Refining a minibinder against V-type ATP synthase subunit D

The target is subunit D of a bacterial V-type ATP synthase, and the starting design is an 81-residue minibinder. All structures and binding outcomes here are computer predictions, not measurements.

Target sequence: MALKFQYNKTELQKIEKQLKQRYKALPTLKNKESALRAEVKKYKDGLKKLKEDLRLELEKINPMLPLFTEYKDLISVKGLKVHAQKIAGVKIPTLDEVEFDLKDFSIFNNPSWFLDGAELVKHISKLKIILKIEQKKIEILEYARKKTTQKVNLYEKVQIPAFEEAIIKIKRFLADEENLDRASQKIVKKRKAAVL

Starting design: SLGEKIAAVKEGYQEAVDFVLNLMMSLLQEVEYTKEKVAENEAKGNTFIASLFKVLLEAIQALIEQLREEFGEEGEVLVRN

In silico complex, binder last:
């Protein structure tokens, strides 16, 4: 990346300040990247276990499905509560509560085992909701990790080298200018002394 | 200095928008997928499985509403379009 810059002391100081800021910020960015990688791994491992738990629960109900052919929609969601939690500086959704309602039904008009079916629906549905939220946590954390990795690479591989090159060029120019000024002043002093 | 603080605020705002956009878009796609699964299982007579997807659909819709409320204007703009 080629920077455009002026060859003067003010520009040198500006670029040196920007370089120093990048060097100071870089360890914090690398620590955030590492923390996000660890959190993503942790949540992915947890999701894997949760998927297995759901798979096992679904296998338990599969042979029972013929018993539920007349099952009606007895369960609805009354409410769902979520709050934002910060993990490594990133907001993720955290499930607090799922409230269910049992719809009106008559025990005289429906088999009593429909209540057993309703409990299975609540249990499996809660697992699916938890799994979905855990999937979203991972997506958010991985996106944040990717953006942090991009910023680390931008600092290390693009901006810092460009600032360092610019500083070398400006310092060389200012040093050359100063040497010419000193040589010129030395010639003027010699001429004044010779005149005396 | 002030320029660095302004850039940090813009970056923070962009991260919040990206969070809401990614989550809301994913949930809206899940609503459509879940509706398809309800219709598919109802057509096959799989009433118990259809009920599972109906409850999940209600939960996803409640989550969308909760996120709209929690994250204000960013969520409302995304949902409106």
């Amino acid at each position: 990346m080629a920077l455009k810059f002026q060859y003067n002391k003010t520009e040198l100081q500006k670029i040196e300040k920007q370089l120093k800021q990048r060097y100071k910020a870089l360890p914090t960015l690398k620590n955030k990247e590492s923390a996000l990688r660890a959190e993503v791994k942790k949540y992915k491992d947890g999701l894997k276990k949760l998927k297995e738990d759901l798979r096992l629960e679904l296998e338990k109900i599969n042979p029972m499905l013929p018993l539920f052919t007349e099952y009606k929609d007895l369960i609805s969601v009354k409410g769902l509560k979520v709050h934002a939690q910060k993990i490594a500086g990133v907001k993720i959704p955290t499930l607090d509560e799922v409230e269910f309602d049992l719809k009106d039904f008559s025990i005289f008009n429906n088999p009593s085992w429909f209540l057993d079916g309703a409990e299975l629906v609540k249990h499996i549905s809660k697992l699916k909701i938890i799994l979905k939220i855990e999937q979203k946590k991972i997506e958010i954390l991985e996106y944040a990790r990717k953006k942090t990795t991009q910023k680390v690479n931008l600092y290390e591989k693009v901006q810092i080298p460009a600032f360092e090159e610019a500083i070398i060029k400006i310092k060389r120019f200012l040093a050359d200018e100063e040497n010419l000024d000193r040589a010129s002043q030395k010639i003027v002093k010699k001429r004044k002394a010779a005149v005396l | 200095s002030l320029g660095e603080k302004i850039a940090a605020v813009k970056e923070g705002y962009q991260e919040a928008v990206d969070f809401v956009l990614n989550l809301m878009m994913s949930l809206l796609q899940e609503v459509e997928y879940t509706k398809e699964k309800v219709a598919e299982n109802e057509a096959k007579g799989n009433t118990f499985i259809a009920s599972l997807f109906k409850v999940l659909l209600e939960a996803i819709q409640a989550l969308i509403e909760q996120l709209r409320e929690e994250f204000g204007e960013e969520g409302e703009v995304l949902v409106r379009n």

The binder rests mainly on its third helix. Its F48, L52 and V55 cover a hydrophobic target surface that includes F68, I75, V121 and I124, while its S51, K54 and E58 make polar contacts along target D73 to V77. Elsewhere, binder E30 pairs with target K132, and the first helix reaches target I140, Y143 and K151. Each design mutates the reference, the best binder so far, and only improvements are carried forward.

Design 1. Predicted binding after E30D is stronger, making this the new reference. The shorter acid in helix 2 keeps the salt bridge to target K132 and adds another to K136, which plausibly explains the gain. Meanwhile, binder A62 replaces L63 against target L80.

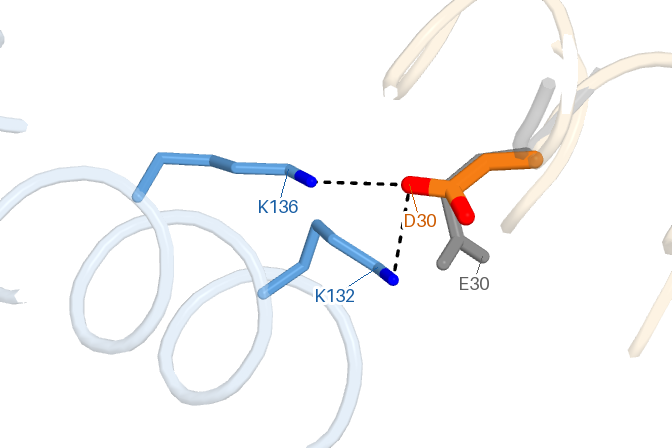
E30D beside target K132 and K136, with the old side chain gray, the new one orange and target residues blue. Throughout, dashed lines are the polar contacts of just the one model drawn; the text follows the consensus of the predictions, so the two can differ.

Design 2. With E4V, modelled affinity is neither gained nor lost. Valine in helix 1 cannot make glutamate's hydrogen bond to target Q18, so that bond appears to contribute little.

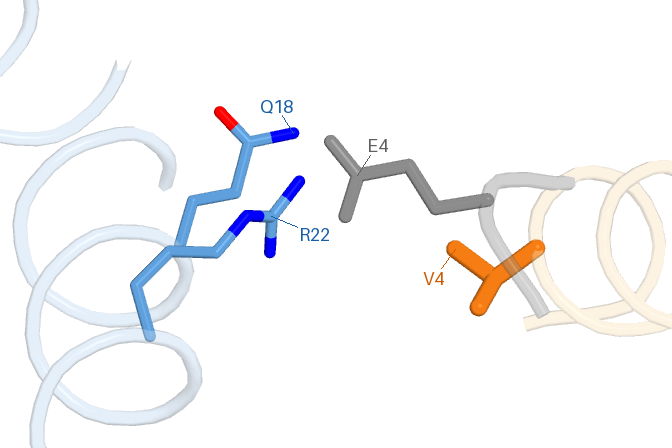
E4V with target Q18 and R22.

Design 3. The binder with S51T should bind about as avidly as the reference, by prediction. Serine in helix 3 touches target Y71 and hydrogen-bonds to D73, whereas threonine only grazes K72 and D73. Binder T47 also loses hydrogen bonds, so the contacts do not explain the tolerance.

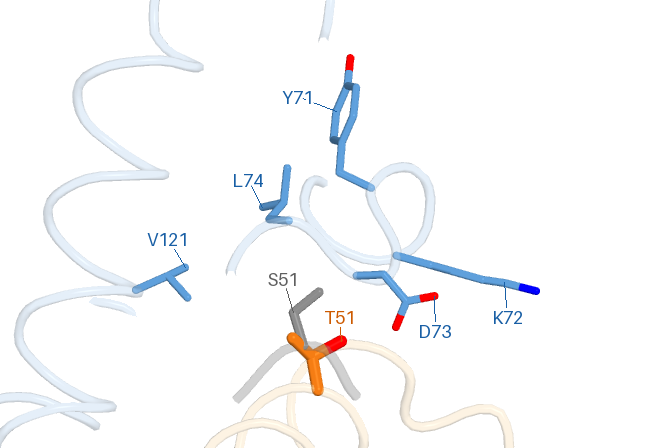
S51T with target Y71, K72 and D73.

Design 4. The variant with E15A and A59Q is predicted to bind far less tightly, and it cannot be placed reliably on the target. In the reference, binder E15 in helix 1 only brushes target Y143, while A59 in helix 3 sits against target I129. A larger, polar glutamine probably fits that hydrophobic spot poorly, though neither mutation is tested alone.

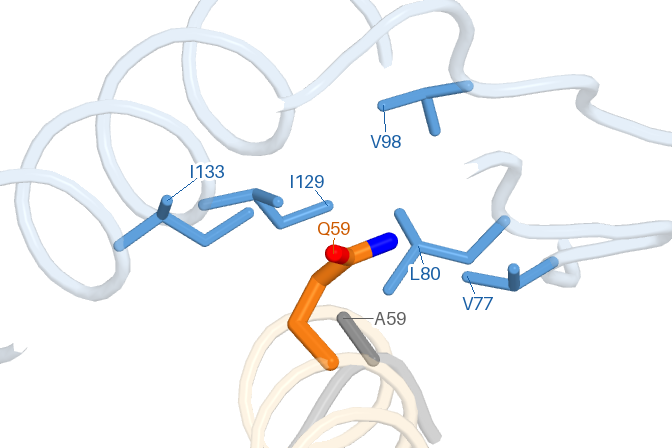
A59Q laid onto the earlier pose, with target V77, L80, I129 and I133.

Design 5. Here L23V with L52K sharply lowers predicted binding, leaving no dependable pose. The binder's loop residue L23 normally touches target K136 and I140, and its helix 3 residue L52 meets target V121 and I124. Burying a lysine's charge among those nonpolar side chains is a likely cause, but shortening L23 may contribute.

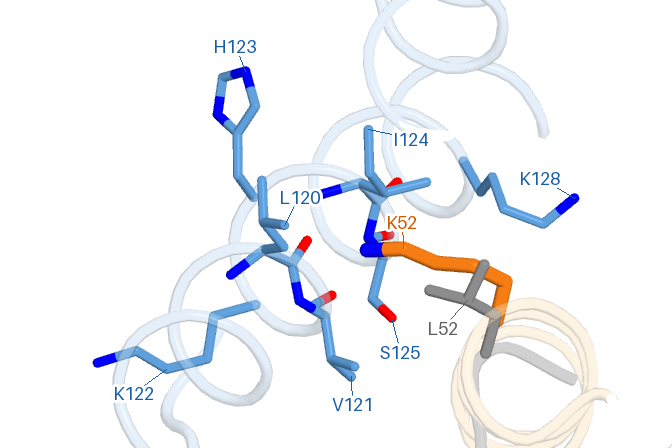
L52K laid onto the earlier pose, with target V121, I124 and K128.

Design 6. Computed binding after E58Q is about the same. Like glutamate, glutamine in helix 3 lies against target S76 and V77 and hydrogen-bonds to the V77 backbone, suggesting that the charge is unnecessary.

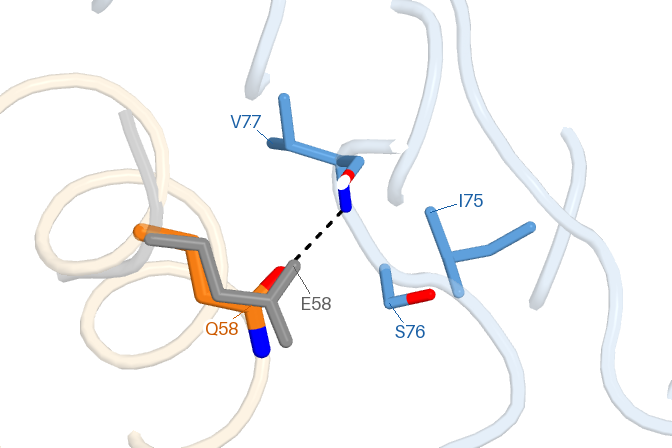
E58Q with target I75, S76 and V77.

Design 7. As a result of E42R and K54R, predicted affinity rises, and both mutations join the reference. In helix 2, R42 turns a repulsion from target D73 into a salt bridge. In helix 3, R54 keeps lysine's bridge to D73 and adds a hydrogen bond to the backbone of target I75, although it nears the target's positive K103. Either arginine could account for the gain, which comes despite binder D30 losing its bridge to target K136.

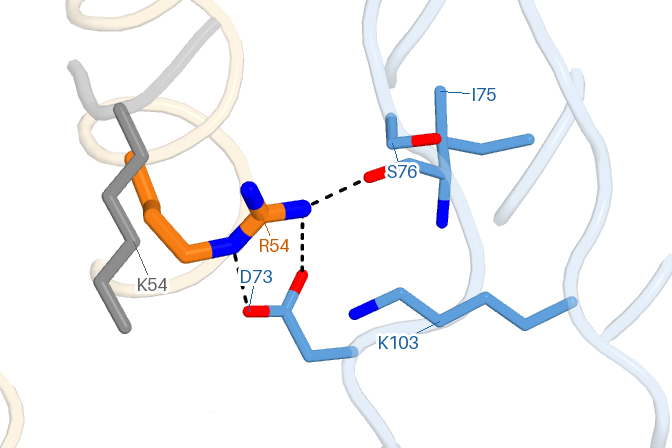
K54R with target D73, I75 and K103.

Design 8. The binder with V9L is expected to bind about as avidly as the reference. In this pose, neither side chain at this helix 1 position steadily touches the target, so the extra bulk apparently goes unused.

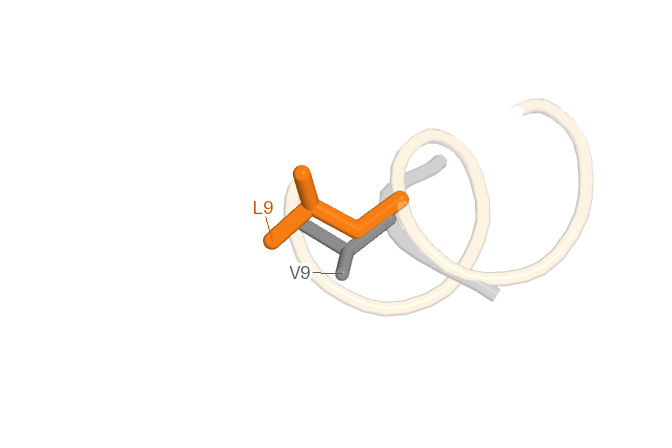
V9L, with no target residue near enough to draw.

Design 9. In the model, the E58L variant may well bind as tightly as the reference. Leucine still rests against target S76 and V77 but gives up the backbone hydrogen bond. Packing may therefore matter more than polarity here.

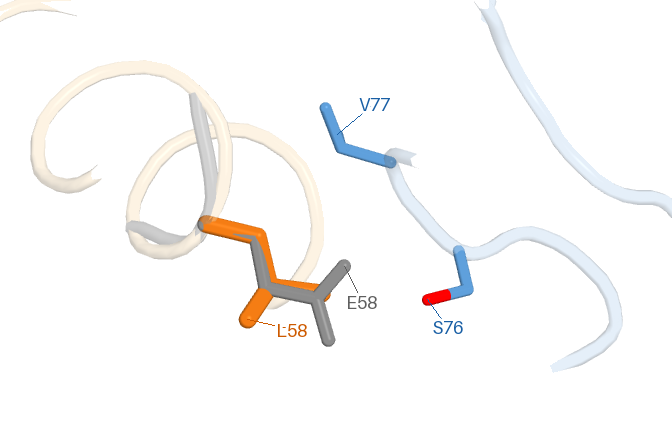
E58L with target S76 and V77.

Design 10. Here F19I with L78H keeps predicted binding steady. In helix 1, isoleucine retains phenylalanine's contacts with target I140 and Y143 but loses E139. In helix 4, histidine gives up a glancing contact with target I140. Gains and losses elsewhere may cancel out.

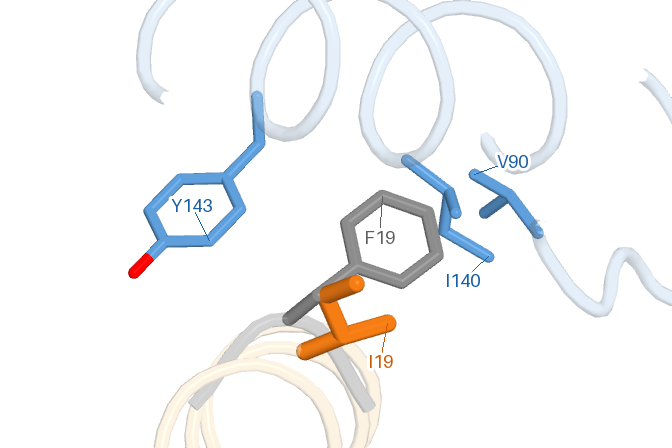
F19I with target V90, I140 and Y143, the old binder laid onto the new pose.

Design 11. Predicted binding after N81A is essentially unchanged. The binder's last residue has no lasting target contact in either form, so its amide probably adds little.

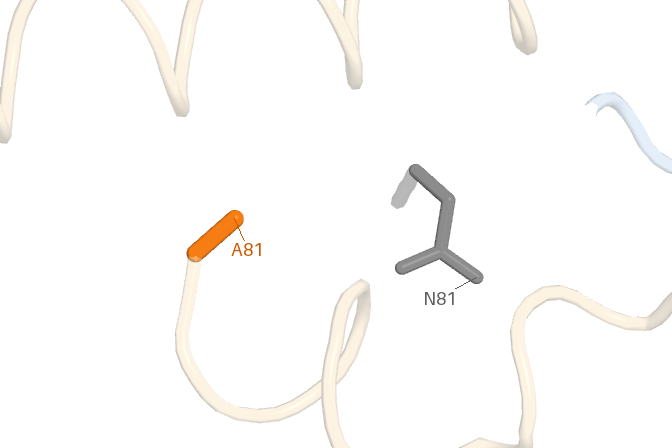
N81A, with the old binder laid onto the new pose and no target residue in range.

Design 12. As a result of M24D, the binder gains modelled affinity and becomes the reference. Neither residue at this loop position holds a target contact, but the pose shifts. In helix 1, K5 now meets target T69 and E70, and I6 meets target P66, while binder E15 loses its bridge to target K147 and binder F19 leaves target E139 and I140. Aspartate may favor a different loop shape, an indirect effect that the contacts cannot establish.

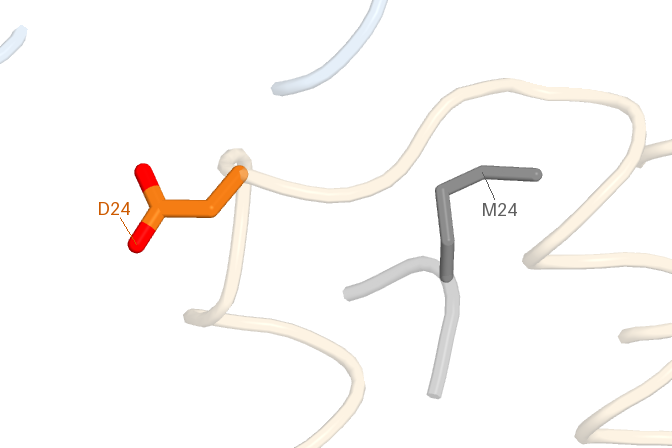
M24D, with the old binder laid onto the new pose and no target residue nearby.

Design 13. The binder with L21M and L52G is expected to bind about as avidly as the new reference. In helix 1, methionine keeps the backbone hydrogen bond to target K51 and extends its packing from R55 to K51 and L54. Glycine surrenders nearly all of leucine's contact with target V121 and I124. One change may offset the other.

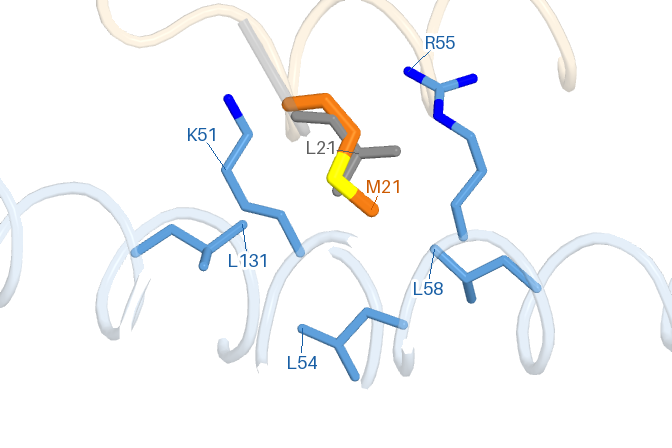
L21M with target K51, L54 and R55.

Design 14. By prediction, the variant with L56I and Q66V, both in helix 3, may well bind as tightly as the reference. Isoleucine preserves the contacts with target S125 and K128. Valine loses target K81 and the hydrogen bond to the V82 backbone, but still touches L80 and V82, which may suffice.

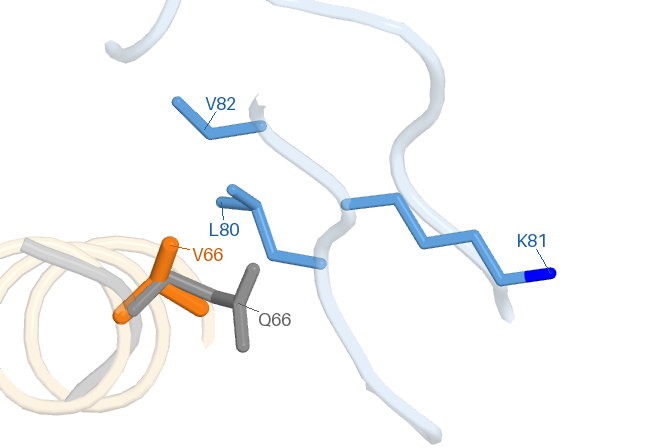
Q66V with target L80, K81 and V82.

Design 15. Here Q66I keeps computed binding steady. Of glutamine's contacts, isoleucine retains only the packing against target V82, again suggesting that a nonpolar side chain can stand in for the hydrogen-bonding one.

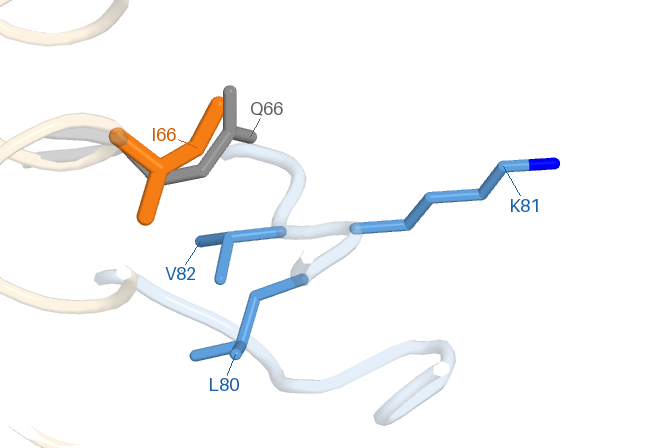
Q66I with target L80, K81 and V82.

Design 16. Predicted binding after L27D and L78Q is weaker. In the reference, L27 in helix 2 lies against target K132 and K136, and L78 in helix 4 against target K136 and I140. Both replacements lose these contacts, and nearby backbone hydrogen bonds disappear. The lysines' hydrocarbon stems may suit leucine better than polar groups, though the loss cannot be assigned to either mutation.

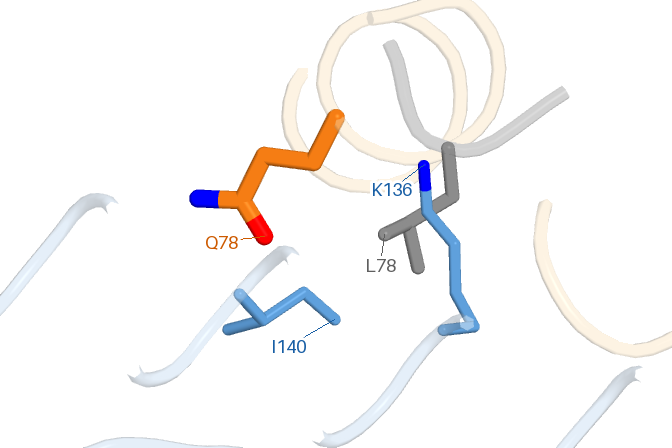
L78Q with target K136 and I140.

Design 17. With N22I, predicted affinity is neither gained nor lost. This loop residue hydrogen-bonds to target K128 through its backbone, which isoleucine does too, so the side chain seems to matter little.

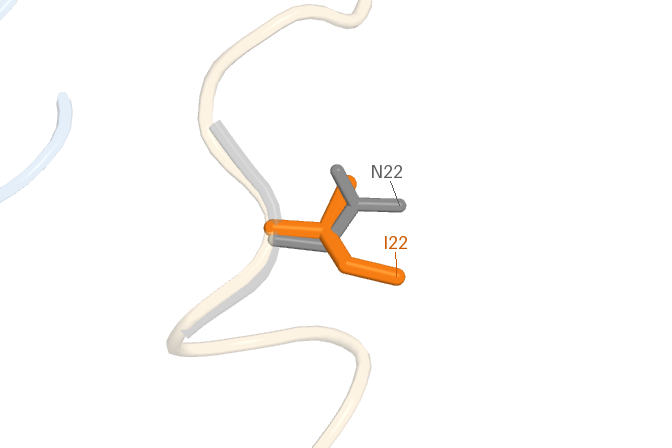
N22I, with no target residue close enough to show.

Design 18. The binder with E70I is predicted to bind about as avidly as the reference. Glutamate in helix 3 only skims target V82 and K91, whereas isoleucine settles against V82 and H83, with a backbone hydrogen bond to K91. Binder F71 loses target A84, perhaps cancelling the benefit.

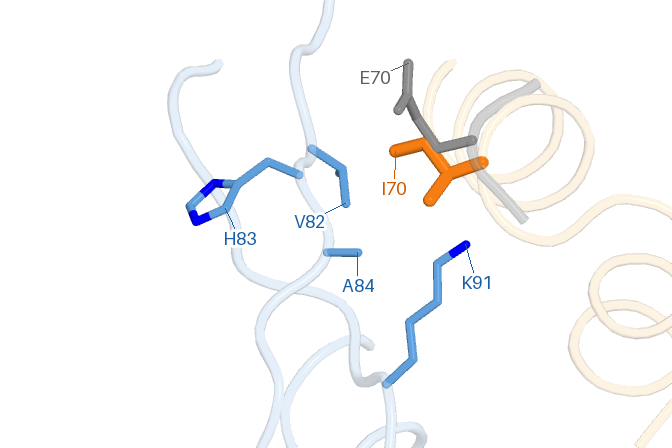
E70I with target V82, H83, A84 and K91.

The best binder is design 12, which carries E30D, M24D, E42R and K54R. It is predicted to bind far more strongly than the starting design, and its interface is modelled with confidence.

Final design: SLGEKIAAVKEGYQEAVDFVLNLDMSLLQDVEYTKEKVAENRAKGNTFIASLFRVLLEAIQALIEQLREEFGEEGEVLVRN

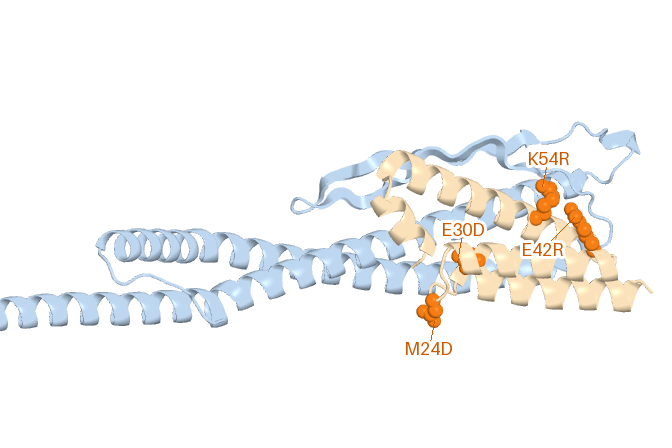
The final complex, with the target pale blue, the binder pale orange and side chains that differ from the start as orange spheres.

The predictions favor a hydrophobic face on binder helix 3, with F48, L52 and V55 around target V121, a small A59 against target I129, and L63, L67 and F71 extending the surface. In the final pose, binder V9, Y13 and V17 cover target L58 to L65, while binder leucines 23, 27 and 78 lie along target K132 to I140. Around these surfaces, the predictions favor complementary charges: aspartate at binder position 30 for target K132, and the arginine pair at 42 and 54 for the region of target D73, although only R54 keeps its salt bridge in the final pose. They also favor aspartate at binder position 24, which makes no steady contact.

Binder positions 22, 58, 66 and 70 accept polar or nonpolar side chains with little predicted effect. The changes to avoid appear to be charged or larger polar residues at binder positions 52 and 59, and polar replacements for leucines 27 and 78, with the caution that each of these warnings comes from a paired mutation.